# Fitting a nanobody to the helical face of KhpA

Covering an exposed helical surface is a problem of shape and water: nonpolar side chains must fit closely enough to displace solvent without crowding the helices or burying polar groups unpartnered. The surface here, on the RNA-binding protein KhpA from an Acidobacteriota bacterium, mixed aliphatic residues with threonines and a few charges. All structures and outcomes below were model predictions, and none came from an experiment.

Target sequence: MSRSRDVVEVIAQTLADRADNVTVAERDGGDVTHIELSTAGHDLGRMIGRQGRTAAAIRTLAELAESDERRVSVDIVDTP

Starting nanobody: EVQLVESGGGLVQAGGSLRLSCVASGIIFDMLIVAWYRQPPGNERDWVATIVRDLELYADSVKGRFTVSRDNAKNTLYLQMNSLEPEDTATYYCWDVLDYIWGQGTLVTVSS

Co-folded model of the target and the binder:
């Protein structure tokens, strides 16, 4: 598992009502590490934040955790 | 409301050490996520270090010389800076990542 995935997971668990409602999956897209953050629908707003500021912070930290030249893509979705 | 206050800056000779503090108030989270940045004179702010729970992240330029740590009892984050070089001269800021709030900064000057 990448350090970027771990960073996203820690932040999401901090924001969620219950850490168990958070799932973080990683897929290798070649020159992009693709991270999908799934959370309970009532926590989705906390992950996005006012004007998207929280989502931007999550993406910034995920990119800082990536030691390679690879880019990081973070998608934030609710759990069906 | 979150407020961040940096302190501990000053004048130090090359090879010396300083410890910076970032005191956070108004934070209600179980965990504080704070990044350290620095702005050298006439330059842009550069990332230095971040601590997220047990994860410590460092810029390559400071690895092995700087250590970030946290004292939860004092609601304070620290940046221990060792083996300082003139290139480390900058105003050092802490940044509350989740609230998007910067402190006012503390100046560090490293003389040769």
């Amino acid at each position: 598992m990448s350090r970027s995935r771990d960073v996203v997971e820690v932040i999401a668990q901090t924001l969620a009502d219950r850490a168990d409602n958070v799932t973080v999956a990683e897929r290798d897209g070649g020159d992009v590490t693709h991270i999908e953050l799934s959370t309970a629908g009532h926590d989705l707003g906390r992950m996005i934040g006012r004007q998207g500021r929280t989502a931007a912070a999550i993406r910034t930290l995920a990119e800082l955790a990536e030691s390679d030249e690879r880019r990081v893509s973070v998608d934030i979705v609710d759990t069906p | 409301e979150v407020q961040l206050v940096e302190s501990g800056g000053g004048l130090v000779q090359a090879g010396g050490s300083l410890r910076l503090s970032c005191v956070a108030s108004g934070i209600i989270f179980d965990m504080l996520i704070v990044a350290w940045y620095r702005q050298p004179p006439g330059n842009e702010r550069d990332w230095v270090a971040t601590i997220v729970r047990d994860l410590e992240l460092y810029a390559d330029s400071v690895k092995g010389r700087f250590t970030v740590s946290r004292d939860n009892a004092k609601n304070t984050l620290y940046l221990q800076m060792n083996s300082l070089e003139p290139e480390d001269t900058a105003t050092y800021y802490c940044w509350d990542v989740l609230d998007y709030i910067w402190g006012q900064g503390t100046l560090v000057t490293v003389s040769s």

Numbering runs sequentially along each chain, rather than by an antibody scheme. Every change was in the nanobody, and "the parent" means the best design at that point.

## R53I

For the R53I mutant, we'd expect weaker binding than the parent's. The nanobody's Arg53, in CDR2, had rested against the target's Val10. Isoleucine looked a reasonable partner for valine, but the model could not place this mutant reliably, so the contacts offered no explanation.

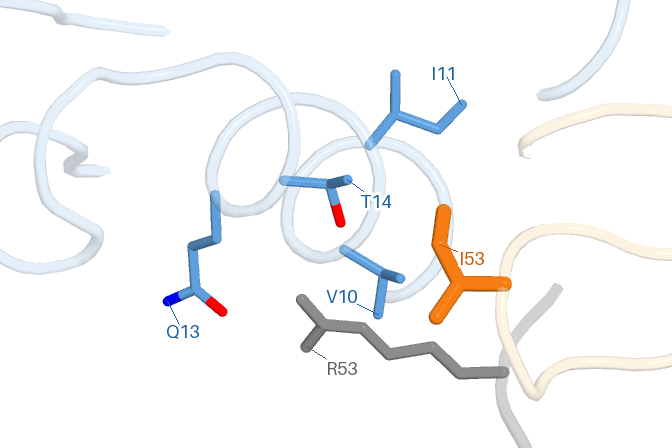
R53I near target Val10, Ile11, Gln13 and Thr14, with the old side chain gray, the new one orange and target residues blue. Dashes in these pictures mark polar contacts in a single prediction; the text goes by what most predictions agree on, which may be fewer bonds.

## I33L, V52D and L55I

This mutant was expected to bind far more weakly than the parent. Ile33 in CDR1 had touched the target's Ile11, while CDR2's Val52 met target Val10 and Leu55 met target Asp6 and Val7. No dependable complex emerged. A carboxylate against valine was a plausible cost, though it was not tested alone.

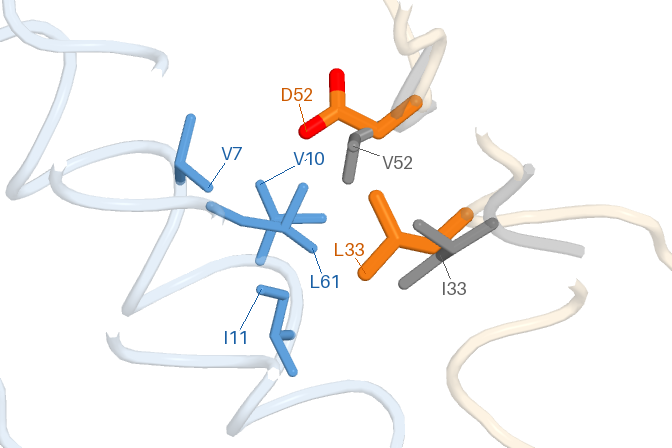
I33L and V52D with target Val7, Val10, Ile11 and Leu61.

## L55R, L57Y and L98Y

Put simply, these changes were predicted to loosen binding. They replaced leucines lying against the target's Asp6 and Val7 (Leu55), Ala65 (Leu57, CDR2) and Leu15 (Leu98, CDR3). Each replacement was larger and more polar, but the mutant's placement was too uncertain to single one out.

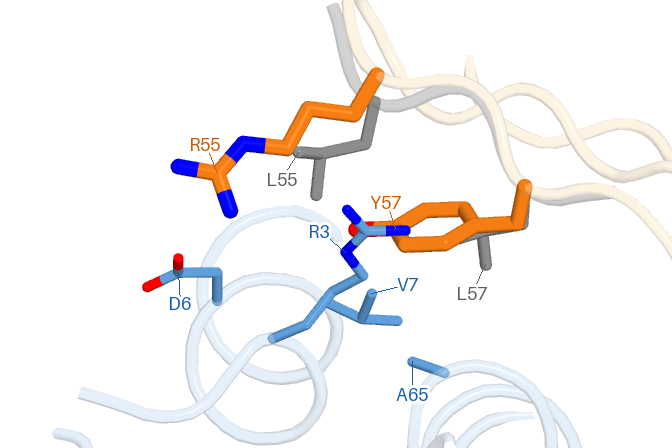
L57Y and L55R overlaid on the parent's pose, with target Arg3, Asp6, Val7 and Ala65.

## I33L

On this prediction, I33L alone made essentially no difference. Leu33 kept the target's Ile11 and reached its Leu61, while the nanobody's Leu32 and Leu98 picked up target Thr14 and Thr54, respectively. Rearranging the same aliphatic volume apparently added contacts without improving the overall fit.

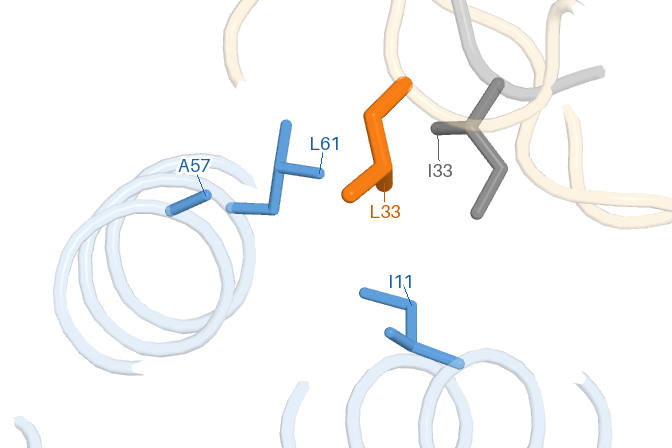
I33L with target Ile11, Ala57 and Leu61.

## L98F

We'd expect L98F to bind on par with the parent. Phe98 retained leucine's contact with the target's Leu15 and extended to its Ile11 and Thr54. There seemed to be room for a ring, but no clear reward for it.

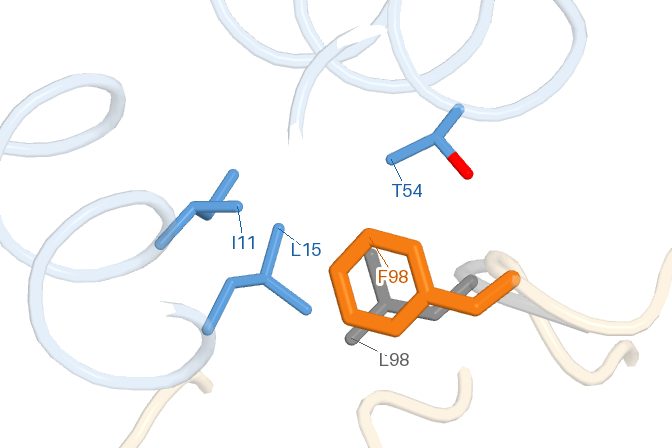
L98F with target Ile11, Leu15 and Thr54.

## L57S, V97Q and L98I

This combination was predicted to bind much more weakly than the parent. Leu57 and Leu98 had met the target's Ala65 and Leu15, and CDR3's Val97 had grazed its Ala57. Serine and glutamine may have cost nonpolar coverage, but without a trustworthy complex that remained a guess.

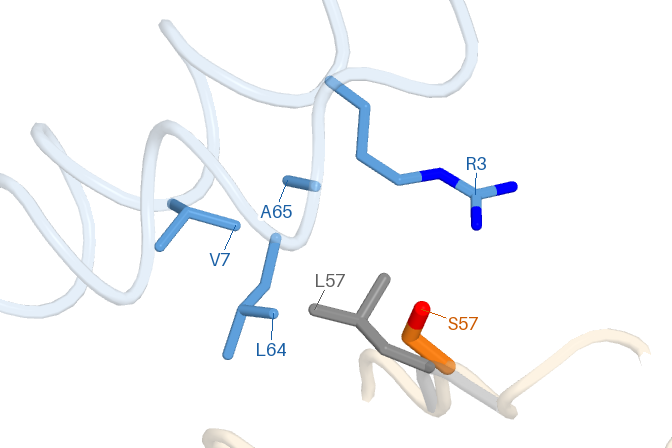
L57S overlaid on the parent's pose, with target Arg3, Val7, Leu64 and Ala65.

## I33F

Put simply, I33F made the nanobody stick far more tightly in the model, and this mutant became the parent. Where isoleucine had reached only the target's Ile11, Phe33 spanned Ile11, Ala57 and Leu61. The nanobody also shifted: Val97 gained target Thr60, Leu98 gained target Ala57, and Val52 moved from target Val10 to Ile11.

The broad ring probably filled a nonpolar hollow between the helices. Leucine had also reached the target's Leu61 without benefit, suggesting that the ring's size and shape mattered more than that contact alone.

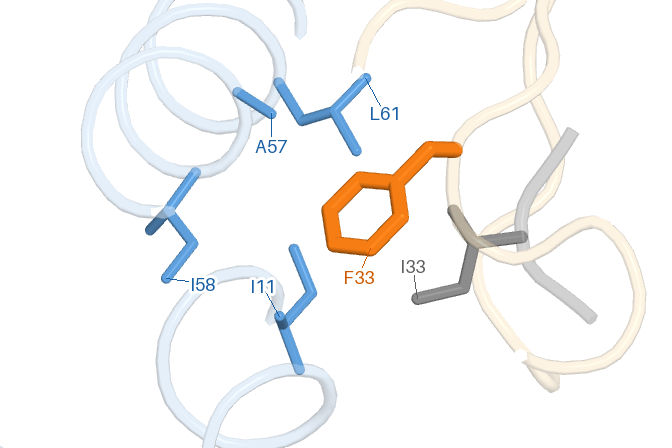
I33F with target Ile11, Ala57, Ile58 and Leu61.

## F29W, D99Y and Y100F

On this prediction, these changes weakened binding greatly. CDR1's Phe29 had lain against the target's Leu15, whereas Trp29 found no lasting partner. In CDR3, Tyr99 merely brushed target Arg53, as aspartate had, and Phe100 settled against that arginine where tyrosine had skimmed target Ala56.

Despite some new contacts elsewhere, Phe33 lost target Ala57 and Leu61, and Leu55 lost target Asp6. Together, the changes may have unseated the central ring.

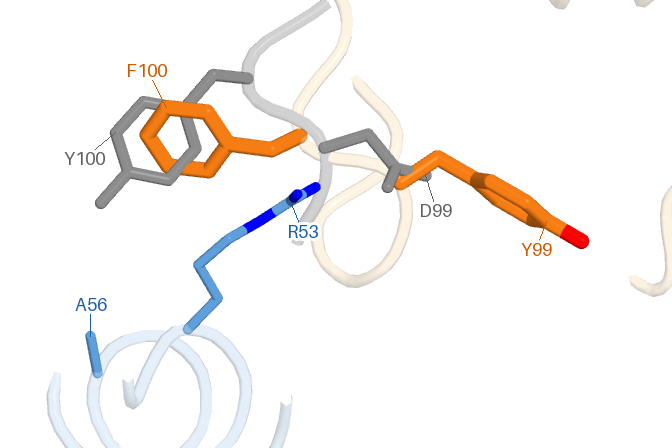
Y100F and D99Y with target Arg53 and Ala56.

## L98R

For L98R, we'd expect binding much like the parent's. Leu98 now lay against the target's Arg53, Thr54 and Ala57, and Arg98 kept those partners. Its methylene chain could plausibly stand in for leucine while the charged tip stayed in water.

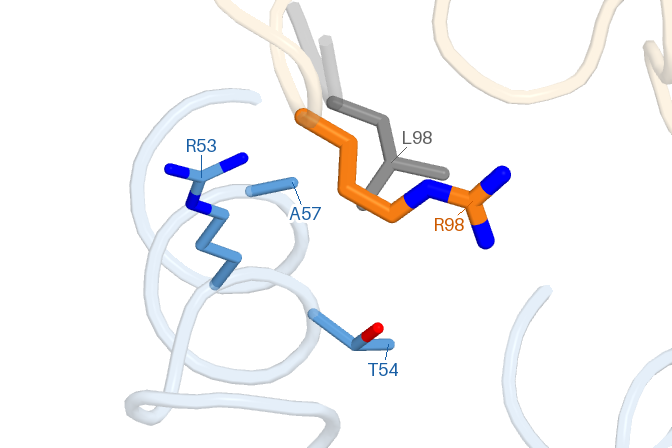
L98R with target Arg53, Thr54 and Ala57.

## F33Y

The F33Y mutant was expected to show far weaker binding than the parent. Tyr33 gave up phenylalanine's contacts with the target's Ile11, Ala57 and Leu61 and only grazed its Thr14. The sole addition was a hydroxyl, which likely found neither room nor a hydrogen-bond partner in the hollow.

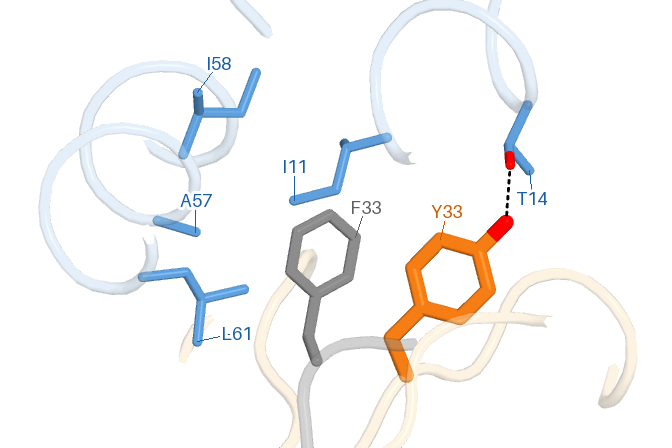
F33Y with target Ile11, Thr14, Ala57, Ile58 and Leu61.

## L32F, D99R and Y100F

Put simply, this set left the modelled grip much looser. CDR1's Leu32 had touched the target's Ile11 and Thr14, but Phe32 kept only Thr14. Arg99 and Phe100 lost their predecessors' marginal contacts, and the nanobody's Arg53 lost a hydrogen bond to target Thr14. Poorer fit at position 32 or repulsion between Arg99 and target Arg53 could each have contributed.

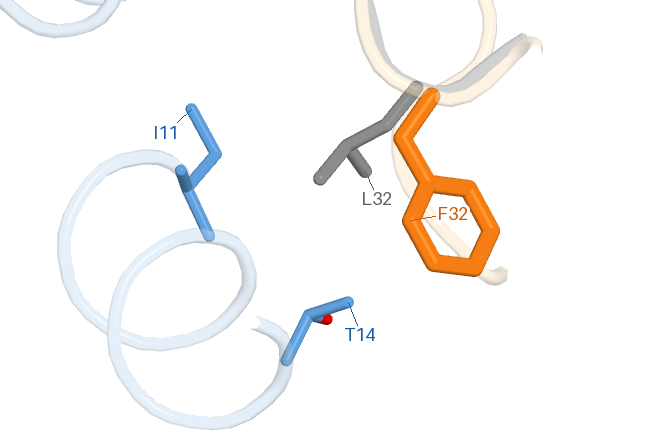
L32F with target Ile11 and Thr14.

## F33Y, V52Y and L98I

On this prediction, binding became far weaker. The changes affected Phe33 in the hollow, Val52 against the target's Ile11, and Leu98 beside its Arg53, Thr54 and Ala57. The model found no convincing arrangement. F33Y had been very costly alone, so this said little about the other two.

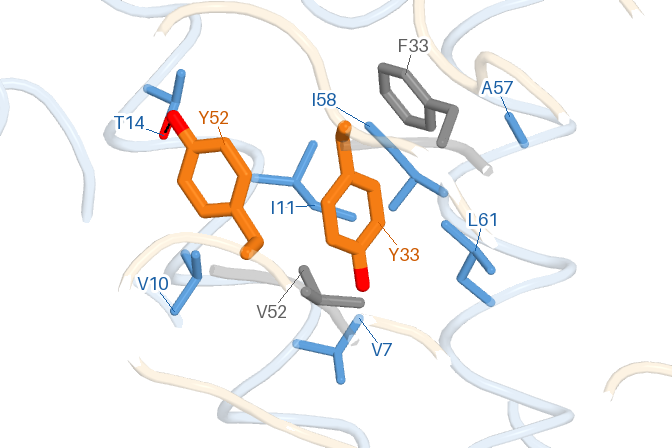
F33Y and V52Y with target Val7, Val10, Ile11, Thr14, Ala57, Ile58 and Leu61.

## L57D

For L57D, we'd expect much weaker binding than the parent's. Leu57 had covered the target's Val7 and Ala65; Asp57 abandoned them for a salt bridge with its Arg3. Phe33 slipped from target Ala57 and Leu61 toward Thr14, and Val97 traded target Thr60 for Leu61. An exposed ion pair, competing with water, apparently could not repay the disrupted nonpolar fit.

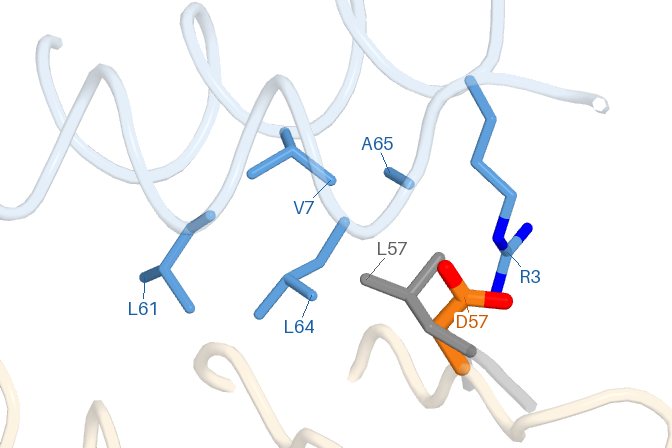
L57D with target Arg3, Val7, Leu61, Leu64 and Ala65.

## F29Y, R53A and Y100D

This mutant was predicted to bind more strongly than the parent, and it took over that role. Tyr29 kept phenylalanine's contact with the target's Leu15. Ala53 stayed against target Val10 but lacked arginine's hydrogen bond to target Thr14. Asp100 made no persistent contact, where tyrosine had grazed target Ala56.

These contacts did not explain the gain. Removing a positive charge and adding a negative one might have suited the target's nearby arginines, but no change could be credited individually.

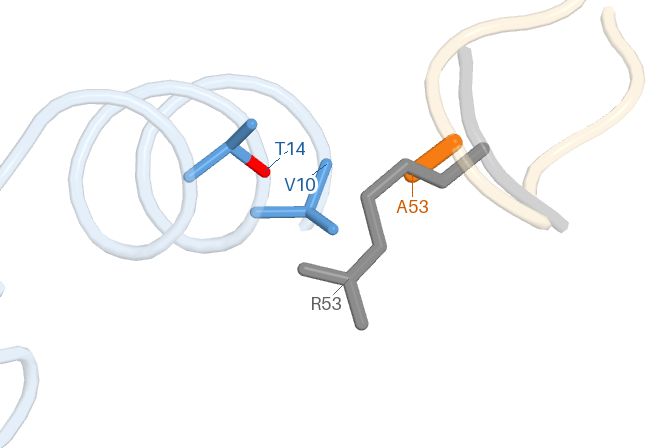
R53A with target Val10 and Thr14.

## Y29F, F33I and A53R

Put simply, these reversions were predicted to make the nanobody stick far less tightly. Ile33 kept only the target's Ile11, and Phe29 lost hold of its Leu15. Leu32, Val97 and Leu98 lost target Ile11, Thr60 and Arg53, respectively. The nanobody's restored Arg53 hydrogen-bonded to target Thr14 again, evidently without compensating. Given the earlier I33F result, removing that ring was the likeliest main cost.

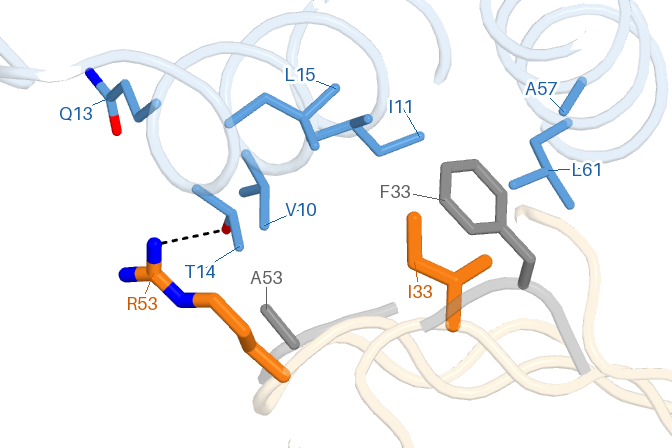
F33I and A53R with target Val10, Ile11, Gln13, Thr14, Leu15, Ala57 and Leu61.

## L57F

On this prediction, L57F made binding weaker. Phe57 preserved leucine's contacts with the target's Val7 and Ala65 and added its Arg3. The contacts alone did not account for the decline, though a rigid ring may have fitted this patch less comfortably.

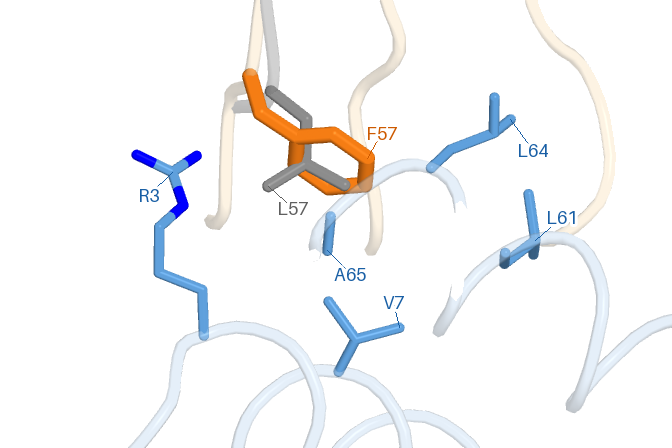
L57F with target Arg3, Val7, Leu61, Leu64 and Ala65.

## L55M

We'd expect L55M to bind about as well as the parent, which was retained. Met55 covered the target's Asp6, Val7 and Val10 just as leucine had, although Ala53 lost touch with that Val10. A flexible nonpolar chain of similar size seemed an adequate substitute.

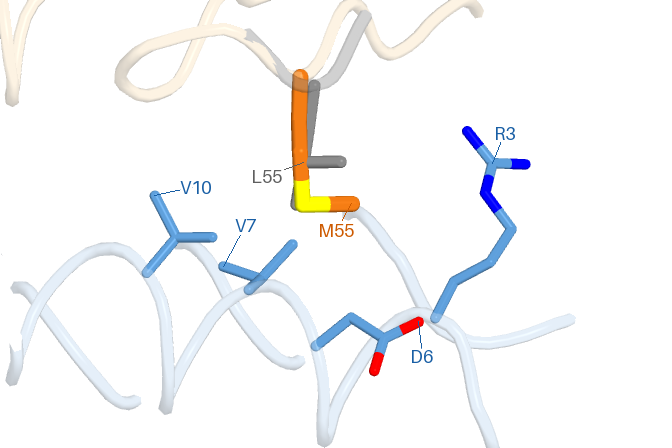
L55M with target Arg3, Asp6, Val7 and Val10.

## The best design and what KhpA asked of it

The best design carried F29Y, I33F, R53A and Y100D. It had a confidently modelled interface and was predicted to bind far better than the starting nanobody.

Final sequence: EVQLVESGGGLVQAGGSLRLSCVASGIIYDMLFVAWYRQPPGNERDWVATIVADLELYADSVKGRFTVSRDNAKNTLYLQMNSLEPEDTATYYCWDVLDDIWGQGTLVTVSS

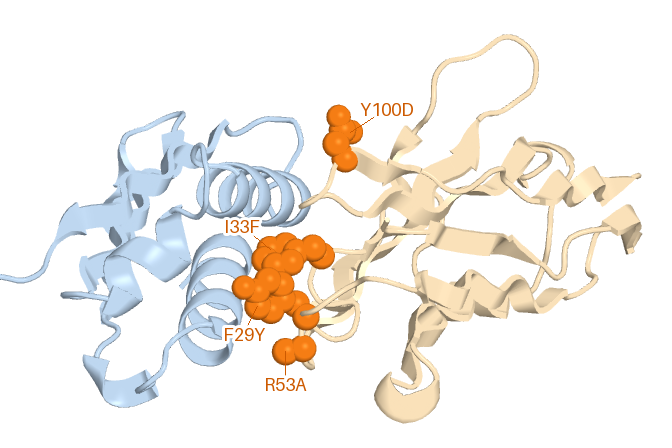
The final complex, with the target pale blue, the nanobody pale orange and side chains that differ from the start as orange spheres.

Above all, the predictions favored phenylalanine at nanobody position 33, between the target's Ile11, Ala57 and Leu61. Around it, Leu32 and Val52 shared target Ile11, Tyr29 covered target Leu15, and Ala53 met target Val10. Framework Trp47 lay against target Leu64, while Trp95 and Val97 covered target Thr60.

In CDR2, they favored medium-sized nonpolar chains: leucine at 57 over the target's Val7 and Ala65, and leucine or methionine at 55. Between these, Glu56 made a backbone hydrogen bond to target Arg3. Position 98 was more permissive, accepting phenylalanine in the original pose and arginine in the shifted one. Tyr29, Ala53 and Asp100 were supported only as a set.

The predictions argued against a hydroxyl or a smaller aliphatic chain at 33, aspartate or phenylalanine at 57 and, less certainly, isoleucine at 53. They favored a close nonpolar fit across the helices, and disfavored giving up that fit for an exposed salt bridge.